User: What is the target, and where does the antibody sit on it?

Target sequence: MLKTIAIILSGFSLILAQQEEQHVWKVVNADNGTKFWYDASSVDTMKADRFNIWILETYQPPKQYEGIDGDVFRAKTLYTINLTTVKYGILKVRYYDLSNKEIFSFDYDKPMPPESIRFPYPITDDSILFYLIKELFGPKGEKLPKIN

Starting antibody Fv: VH: EVQLQESGPSLVKPSQTLSLTCSVTGDSVSSNRWSWIRKFPGNKLEYMGYIRDTGTLYYHPSLKSRISITRDTSKNQYYLQLNSVTTEDTATYYCARGVGDYWGQGTSVTVSS VL: DIVLTQSPATLSVTPGDSVSLSCRASQSVLFFLHWYQQKSHESPRLLIKYMNKRESGIPSRFSGSGSGTDFTLSINSVETEDFGMYFCQQVFEAPITFGGGTKLEIK

A model of the two together, with the target as the first chain:
């Protein structure tokens, strides 16, 4: 995706706007009633056993964390997934309030964690990532990587 | 540039009220979160509570019945009151912004008869 | 309450050594963990926020890592000004809690 830089000249002032994250959201309605969205625009770049993907979630009621001022109604998370070990990590987090204002932003991939600690969390069978994998690689003839 | 400074008594008798003042420069007590934290002998830290920019209060459950945090935006100060103190309240008391990104230098308070 | 257990309680080293200080949470705090340094007769100083982000002005020899319940503060090549107390703090849920501290002292 091309980076867009908006330059505004106002009395010899130069304002550079950083490119916003762009997504093509596709909904997943899991059979346990869970609803979330994944970024379909990243599907074409997936590798067989390793990939990164943005997930959008909404929270009702909102989540509250002591380290964040404000209530979290929506969250974007960039997950990094290892299908060989069936584990994941978190690379980026964006939290939004009721007005869709970004109230928290953090990047764990600057610098990128070494491979040995990049995927610390198991993908459990009741997690959104389990349902994501079923949506993307389900039994409709799509292959899952063989775990050795 | 943000600076916090505690002031108040260094000695308080049991059953009395401990009252401390935090004076803030370089930021406004009407924005952000403003906290009281204490360190007991033996290096144990306790997050006592806060007042937010909205006026919303939080108190540690063990202190809830006897703690009060207030502010005066015209003086750019906020305050701690701890009622009915005992020797177990002997500690160094710190004011802090947020959860601890800036701290005052601390004030030592002894509760003794 | 989320209990943070720091180990070791005391770590004796020579300047130039590299060290790791441990903080373990009684339940996951995700990445909501901060690290503080407190030197003798000084106030606590925020070193690392949100698991691994160095606060502005903190030397690059300090780094943080972790996995939700197990967190590490690393100091690469300890300098004489680094001796003192180190505390972890969870900001995941109320009440906000601190670890018991690790004293870093000269051997």
């Amino acid at each position: 995706m091309l980076k867009t830089i908006a330059i505004i000249l106002s009395g010899f002032s130069l304002i550079l706007a950083q490119q916003e994250e762009q997504h093509v959201w596709k909904v997943v309605n899991a059979d346990n009633g869970t609803k979330f969205w994944y970024d379909a625009s990243s599907v074409d770049t997936m590798k067989a056993d390793r990939f990164n993907i943005w997930i959008l979630e909404t929270y009702q009621p909102p989540k509250q964390y002591e380290g964040i001022d404000g209530d979290v109604f929506r969250a974007k998370t960039l997950y990094t997934i290892n299908l060989t070990t069936v584990k994941y990590g978190i690379l980026k987090v964006r939290y939004y309030d009721l007005s869709n204002k970004e109230i928290f932003s953090f990047d764990y991939d600057k610098p990128m964690p070494p491979e040995s600690i990049r995927f610390p969390y198991p993908i459990t069978d009741d997690s959104i990532l389990f349902y994501l994998i079923k949506e993307l690689f389900g039994p409709k003839g799509e292959k899952l990587p063989k775990i050795n | 540039e943000v600076q916090l400074q505690e002031s108040g008594p260094s000695l308080v008798k049991p059953s009395q009220t401990l009252s401390l003042t935090c004076s803030v420069t370089g930021d406004s007590v009407s924005s952000n979160r403003w906290s009281w934290i204490r360190k007991f002998p033996g290096n144990k830290l306790e997050y006592m509570g806060y007042i937010r920019d909205t006026g919303t209060l939080y108190y540690h459950p063990s202190l809830k019945s006897r703690i009060s945090i207030t502010r005066d935006t015209s003086k750019n100060q906020y305050y701690l009151q701890l009622n009915s103190v005992t020797t177990e309240d002997t500690a160094t008391y710190y004011c802090a912004r947020g959860v601890g990104d800036y701290w005052g230098q601390g004030t030592s308070v002894t509760v003794s008869s | 309450d989320i209990v943070l257990t720091q180990s070791p309680a005391t770590l004796s080293v020579t300047p130039g050594d590299s060290v790791s200080l441990s903080c373990r949470a009684s339940q996951s705090v995700l990445f909501f963990l901060h690290w503080y340094q407190q030197k003798s007769h000084e106030s606590p100083r925020l070193l690392i926020k949100y698991m691994n982000k160095r606060e502005s002005g903190i030397p690059s020899r300090f780094s943080g890592s972790g996995s939700g319940t197990d967190f590490t503060l690393s100091i690469n090549s300890v300098e004489t000004e680094d001796f003192g107390m180190y505390f972890c703090q969870q900001v995941f849920e109320a009440p906000i809690t601190f670890g018991g501290g690790t004293k870093l002292e000269i051997k």

Model: The target is a DUF3108 domain-containing protein from the Bacteroidota/Chlorobiota group. Its site combines an acidic loop, including Tyr65, Glu66, Gly67, Ile68 and Asp69, with a largely aromatic patch around Val93, Phe104, Phe106 and Tyr108. The heavy chain (HC) offers arginines to the loop, while the light chain (LC) spans both loop and patch.

Numbering is sequential along each chain, and antibody residues carry an HC or LC label. Every structure and outcome here is computed, with no binding measurement behind it.

User: What does LC F92I do to the starting design?

Model: It is predicted to improve binding greatly. In CDR-L3, LC Phe92 rests against target Tyr65 and shares a backbone hydrogen bond with Glu66. Isoleucine keeps both, while neighboring LC Val91 stops packing against Glu66. The smaller, branched side chain may suit the loop better, though the contacts do not explain so large a gain. This design becomes the incumbent, the best so far and the base for further changes.

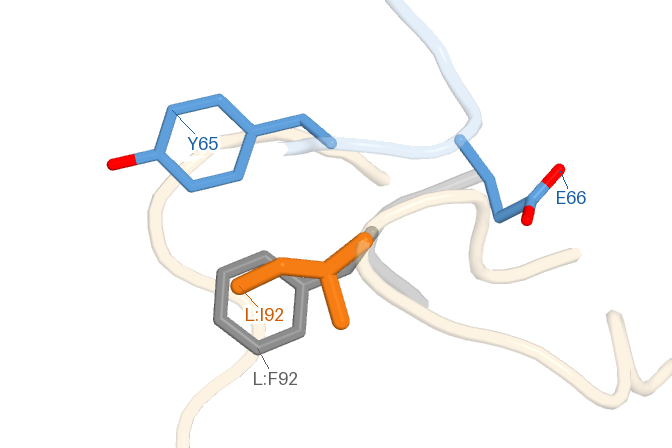
LC F92I beside target Tyr65 and Glu66, with the old side chain gray, the new one orange and target residues blue. Only one of the repeated predictions is pictured each time, with dashes for its possible hydrogen bonds; the description keeps to bonds found in a majority of the models.

User: How does LC N52L fare?

Model: The calculation disfavors it. LC Asn52 in CDR-L2 touches target Tyr108, as does leucine. However, LC Met51 loses its contact with that ring, while framework residue LC Ser67 gains one with target Tyr121. Leucine may disturb how CDR-L2 sits, and the asparagine stays.

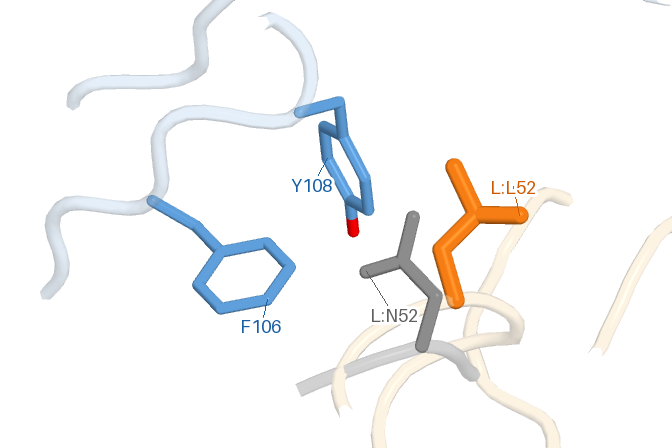
LC N52L with target Phe106 and Tyr108.

User: What about LC F31S?

Model: This change is predicted to be very damaging. LC Phe31 in CDR-L1 reaches across target Val93, Tyr95, Phe104 and Tyr108, whereas serine reaches only Tyr108. LC Asn52 also shifts from Tyr108 to Phe106. A small polar group probably leaves much of this hydrophobic surface uncovered, so the incumbent keeps its phenylalanine.

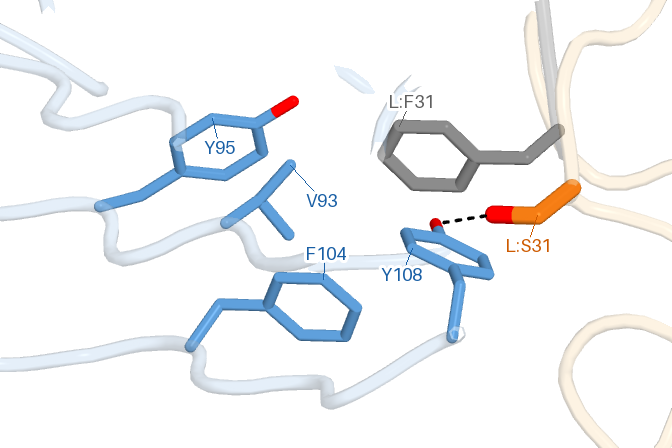
LC F31S among target Val93, Tyr95, Phe104 and Tyr108.

User: On the heavy chain, what happens with HC R33H?

Model: It is predicted to impair binding severely. HC Arg33 in CDR-H1 forms salt bridges with target Glu66 and Asp69 and a hydrogen bond to the Glu66 backbone. With histidine, the antibody cannot be placed reliably on the target, so its contacts are unknown. Histidine is shorter and mostly uncharged, and presumably cannot bridge the two acids. The change is dropped.

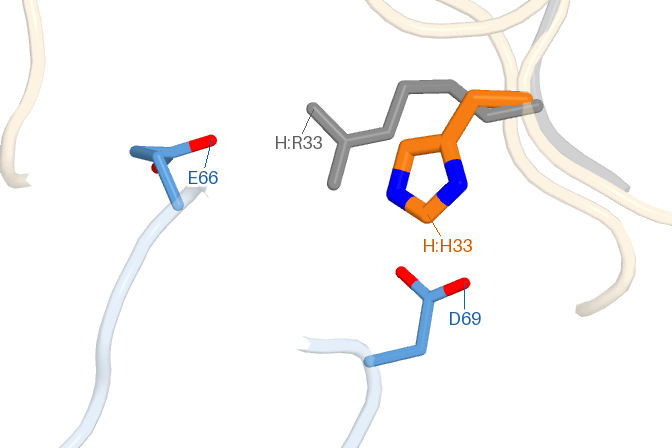
HC R33H overlaid on the incumbent's pose, near target Glu66 and Asp69.

User: And HC R33N?

Model: That is computed to be highly unfavorable too, and again no dependable complex emerges. Asparagine can donate hydrogen bonds, but lacks the charge and reach that arginine brings to the acidic loop. Both replacements suggest that those properties matter, and HC Arg33 remains.

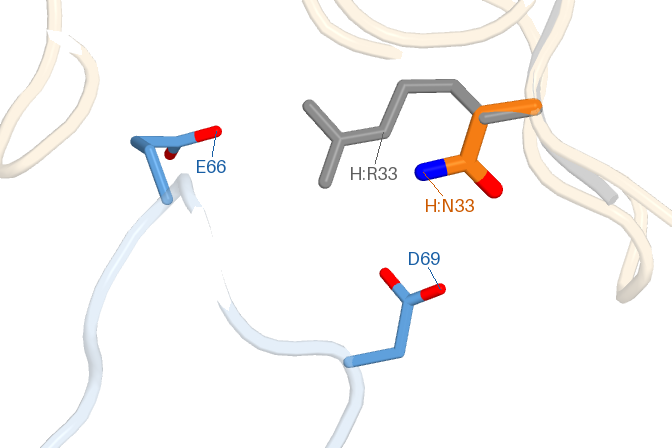
HC R33N superimposed on the incumbent's pose, with target Glu66 and Asp69.

User: What is the effect of LC Y50F?

Model: It is favored by the calculation. LC Tyr50 in CDR-L2 lies against target Phe104 and Phe106 and hydrogen-bonds to the Gly67 backbone. Phenylalanine gives up that bond but retains the aromatic packing. A buried hydroxyl has to shed its water, and this bond may not repay the cost. LC Y50F joins LC F92I in the incumbent.

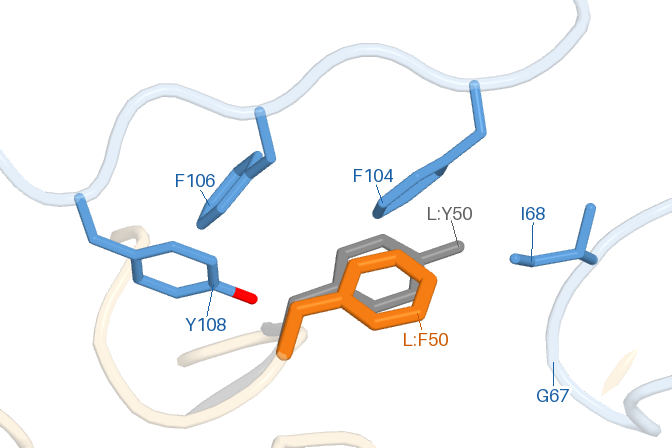
LC Y50F among target Gly67, Ile68, Phe104, Phe106 and Tyr108.

User: How does LC N52L behave on this background?

Model: It is again predicted to impair binding. Leucine keeps the contact with target Tyr108 and adds Phe106, but LC Phe50 loses its own contact with Phe106. In both backgrounds, then, leucine seems to fit at a neighbor's expense. The incumbent stands.

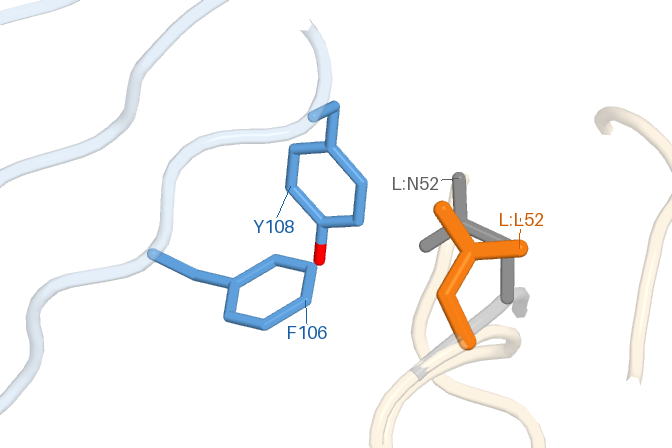
LC N52L next to target Phe106 and Tyr108.

User: What does LC F50W do?

Model: The calculation strongly disfavors it. Tryptophan meets target Phe104 and Phe106 just as phenylalanine does, but LC Asn52 comes away from Tyr108. The larger ring system may crowd the space and displace CDR-L2, although the contacts alter little for such a penalty. LC Phe50 is retained.

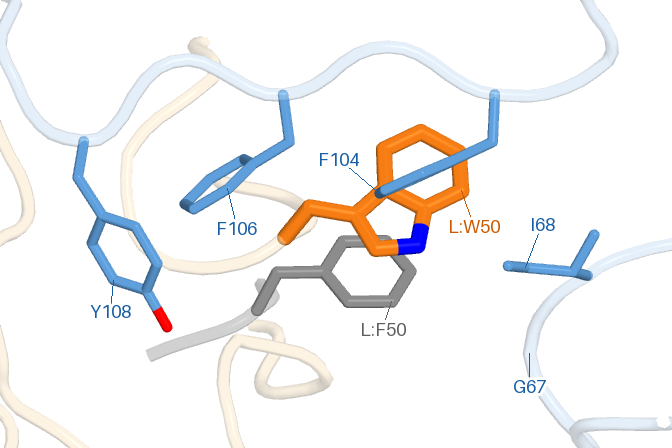
LC F50W with target Gly67, Ile68, Phe104, Phe106 and Tyr108.

User: And the design with LC K53Y?

Model: It is computed to be unfavorable. LC Lys53 in CDR-L2 lies along target Phe106 and hydrogen-bonds to the Asp107 backbone. Tyrosine preserves only the Phe106 contact. Lysine, a flexible hydrocarbon chain with a polar tip, appears better able to do both jobs, and it stays.

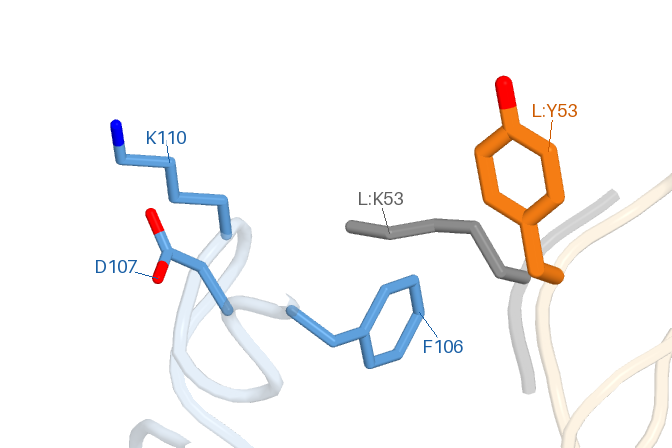
LC K53Y near target Phe106, Asp107 and Lys110.

User: What comes of LC V91A?

Model: Alanine here is predicted to be highly damaging. LC Val91 in CDR-L3 pairs its backbone with those of target Glu66 and Gly67, and also packs against Gly67. Alanine keeps the hydrogen bonds but loses the packing, and a new bond from HC Tyr50 to Glu66 does not compensate. Glycine has no side chain, so valine may fill the space beside it. The incumbent is unchanged.

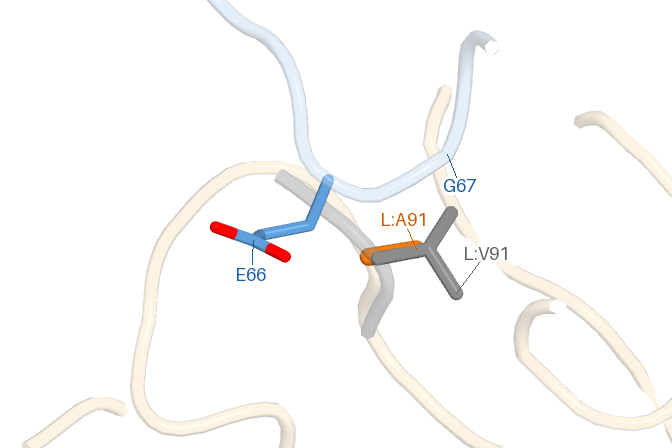
LC V91A beside target Glu66 and Gly67.

User: How about LC A94V?

Model: It is strongly disfavored by the calculation. Both alanine and valine touch target Glu66 from CDR-L3, and the HC Tyr50 bond to Glu66 appears again. Farther off, LC Phe31 loses target Tyr95, LC Phe50 loses Phe106 and LC Asn52 loses Tyr108. Extra bulk at the loop may tilt the antibody away from the aromatic patch. LC Ala94 is kept.

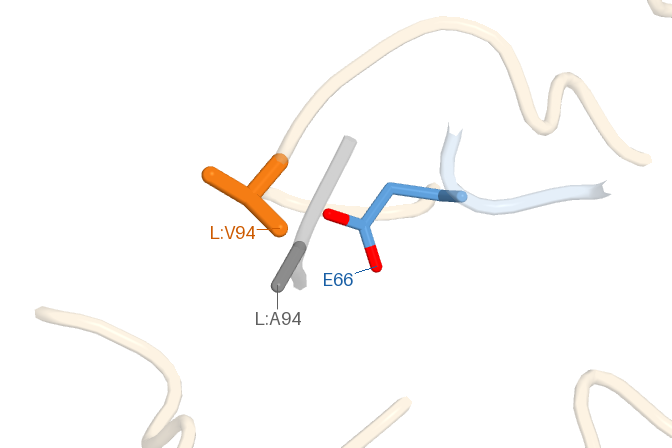
LC A94V next to target Glu66.

User: What happens with LC M51L?

Model: This change is predicted to be advantageous. Leucine rests on target Tyr108 as methionine does, so the differences lie around it. LC Phe50 gains a backbone hydrogen bond to Tyr108, and LC Leu30 and LC Ser67 reach target Tyr121, although LC Phe31 loses Tyr95. The less flexible leucine may settle CDR-L2 in a way that broadens the interface. The incumbent now carries LC Y50F/M51L/F92I.

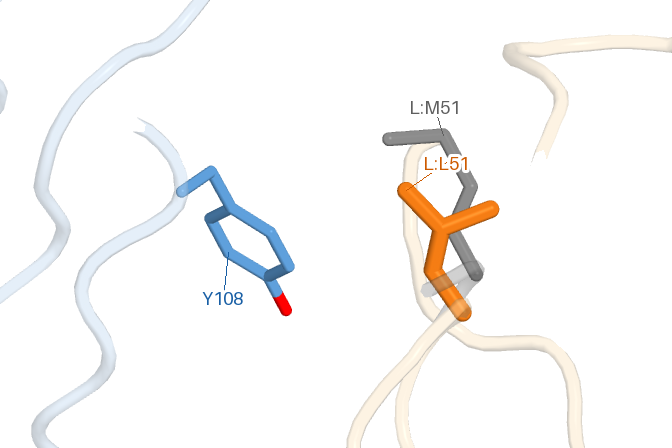
LC M51L with target Tyr108.

User: What does LC V91L do?

Model: It is predicted to impair binding. The backbone bonds to target Glu66 and Gly67 survive, and HC Tyr50 bonds to Glu66, but leucine misses the packing against Gly67 despite its size. LC Ser67 also leaves target Tyr121. This suggests that valine's shape matters beyond its hydrophobicity, and the change is not kept.

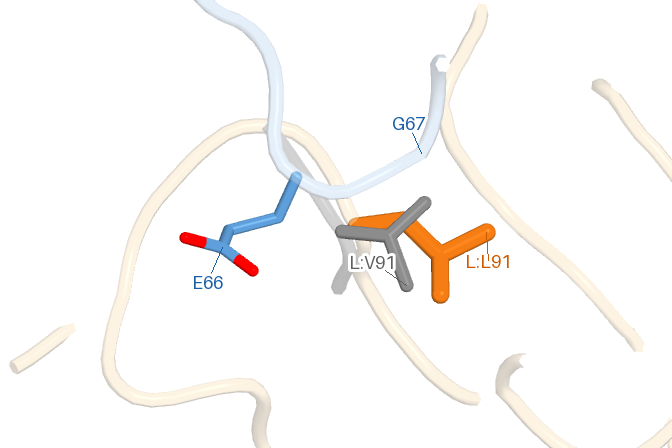
LC V91L near target Glu66 and Gly67.

User: And LC E55T?

Model: The change is computed to be unfavorable. Neither glutamate nor threonine makes a lasting contact with the target from this CDR-L2 position. LC Lys53 does lose the contact it has with target Tyr108 in the incumbent, so the effect may be indirect, but its cause is unclear. LC Glu55 stays.

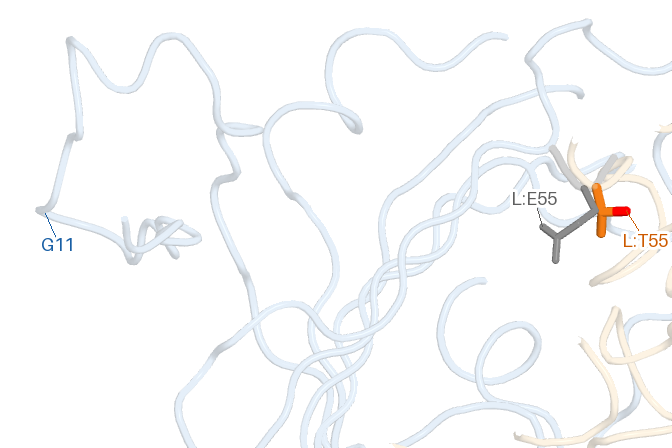
LC E55T shown with target Gly11.

User: How does LC V91S compare with the incumbent?

Model: Serine is disfavored by the calculation. It holds the backbone bonds to target Glu66 and Gly67, but neither it nor LC Phe50 now packs against Gly67. HC Tyr50 bonds to Glu66 and LC Phe31 regains target Tyr95, without making up the difference. Lost packing at Gly67 is again a plausible cause, though the contacts do not establish why alanine costs more. Valine remains.

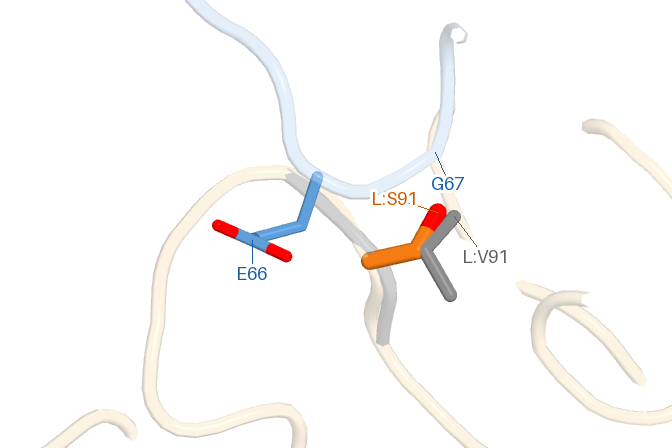
LC V91S alongside target Glu66 and Gly67.

User: What about LC I96K?

Model: It is predicted to be tolerated, with essentially no net effect. Like isoleucine, lysine touches target Glu66 from CDR-L3, and it forms no salt bridge despite the opposite charge. Elsewhere, LC Phe31 trades target Tyr108 for Phe106, while LC Asn52 and LC Lys53 gain hydrogen bonds to the backbones of target Asp107 and Ser105, respectively. LC Phe50 loses its Phe106 contact and its bond to Tyr108. Gains and losses appear to cancel, and the incumbent stands.

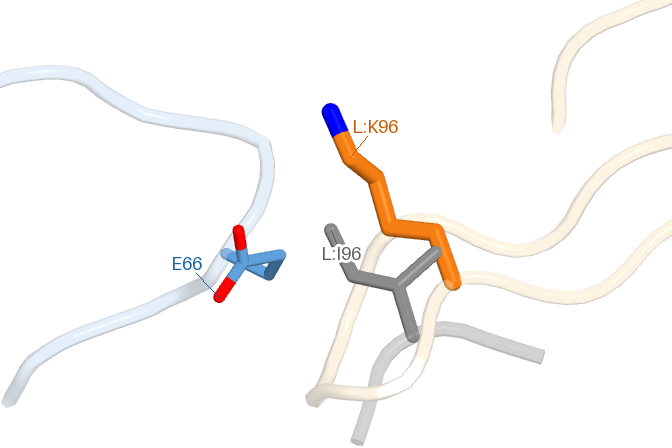
LC I96K beside target Glu66.

User: What is the result of LC V91Y?

Model: Tyrosine is predicted to be severely damaging. Valine sits close against target Gly67, with backbone bonds to it and Glu66, whereas the variant yields no trustworthy arrangement from which to read contacts. The large ring probably cannot fit where the two backbones meet, and the change is discarded.

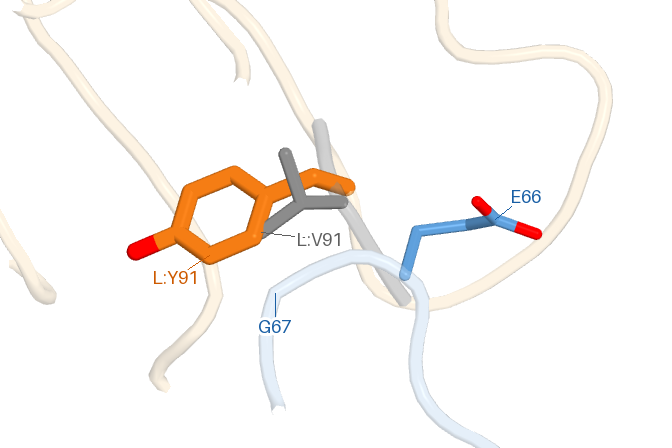
LC V91Y with target Glu66 and Gly67.

User: Which design comes out best overall?

Model: The one carrying LC Y50F/M51L/F92I, with the heavy chain unchanged. It is predicted to bind far better than the starting design, and its interface is modelled with confidence.

Its sequence is: VH: EVQLQESGPSLVKPSQTLSLTCSVTGDSVSSNRWSWIRKFPGNKLEYMGYIRDTGTLYYHPSLKSRISITRDTSKNQYYLQLNSVTTEDTATYYCARGVGDYWGQGTSVTVSS VL: DIVLTQSPATLSVTPGDSVSLSCRASQSVLFFLHWYQQKSHESPRLLIKFLNKRESGIPSRFSGSGSGTDFTLSINSVETEDFGMYFCQQVIEAPITFGGGTKLEIK

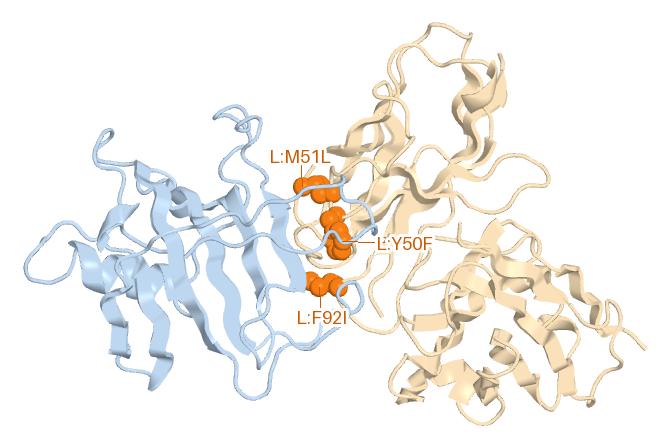
The whole final complex, with the target pale blue, the antibody pale orange and the side chains of LC Y50F/M51L/F92I as orange spheres.

User: What does this target want from a binder?

Model: At the acidic loop, the predictions favor a long, positive side chain, HC Arg33, bridging target Glu66 and Asp69. They also favor compact CDR-L3 residues around the backbone pairing: LC Val91 against Gly67, LC Ile92 against Tyr65 and the small LC Ala94 beside Glu66.

At the aromatic patch, they favor plain phenyl rings at LC Phe31 and LC Phe50, with LC Leu51 and LC Asn52 on target Tyr108 and LC Lys53 reaching the Asp107 backbone. LC Glu55 is preferred over threonine even without a steady contact.

They argue against short, neutral replacements for HC Arg33, serine for LC Phe31, and smaller or larger residues for LC Val91. Extra bulk is likewise disfavored at LC positions 50, 52, 53 and 94. Overall, the predictions favor modest changes in hydrophobic shape that preserve both the loop's backbone pairing and the aromatic packing.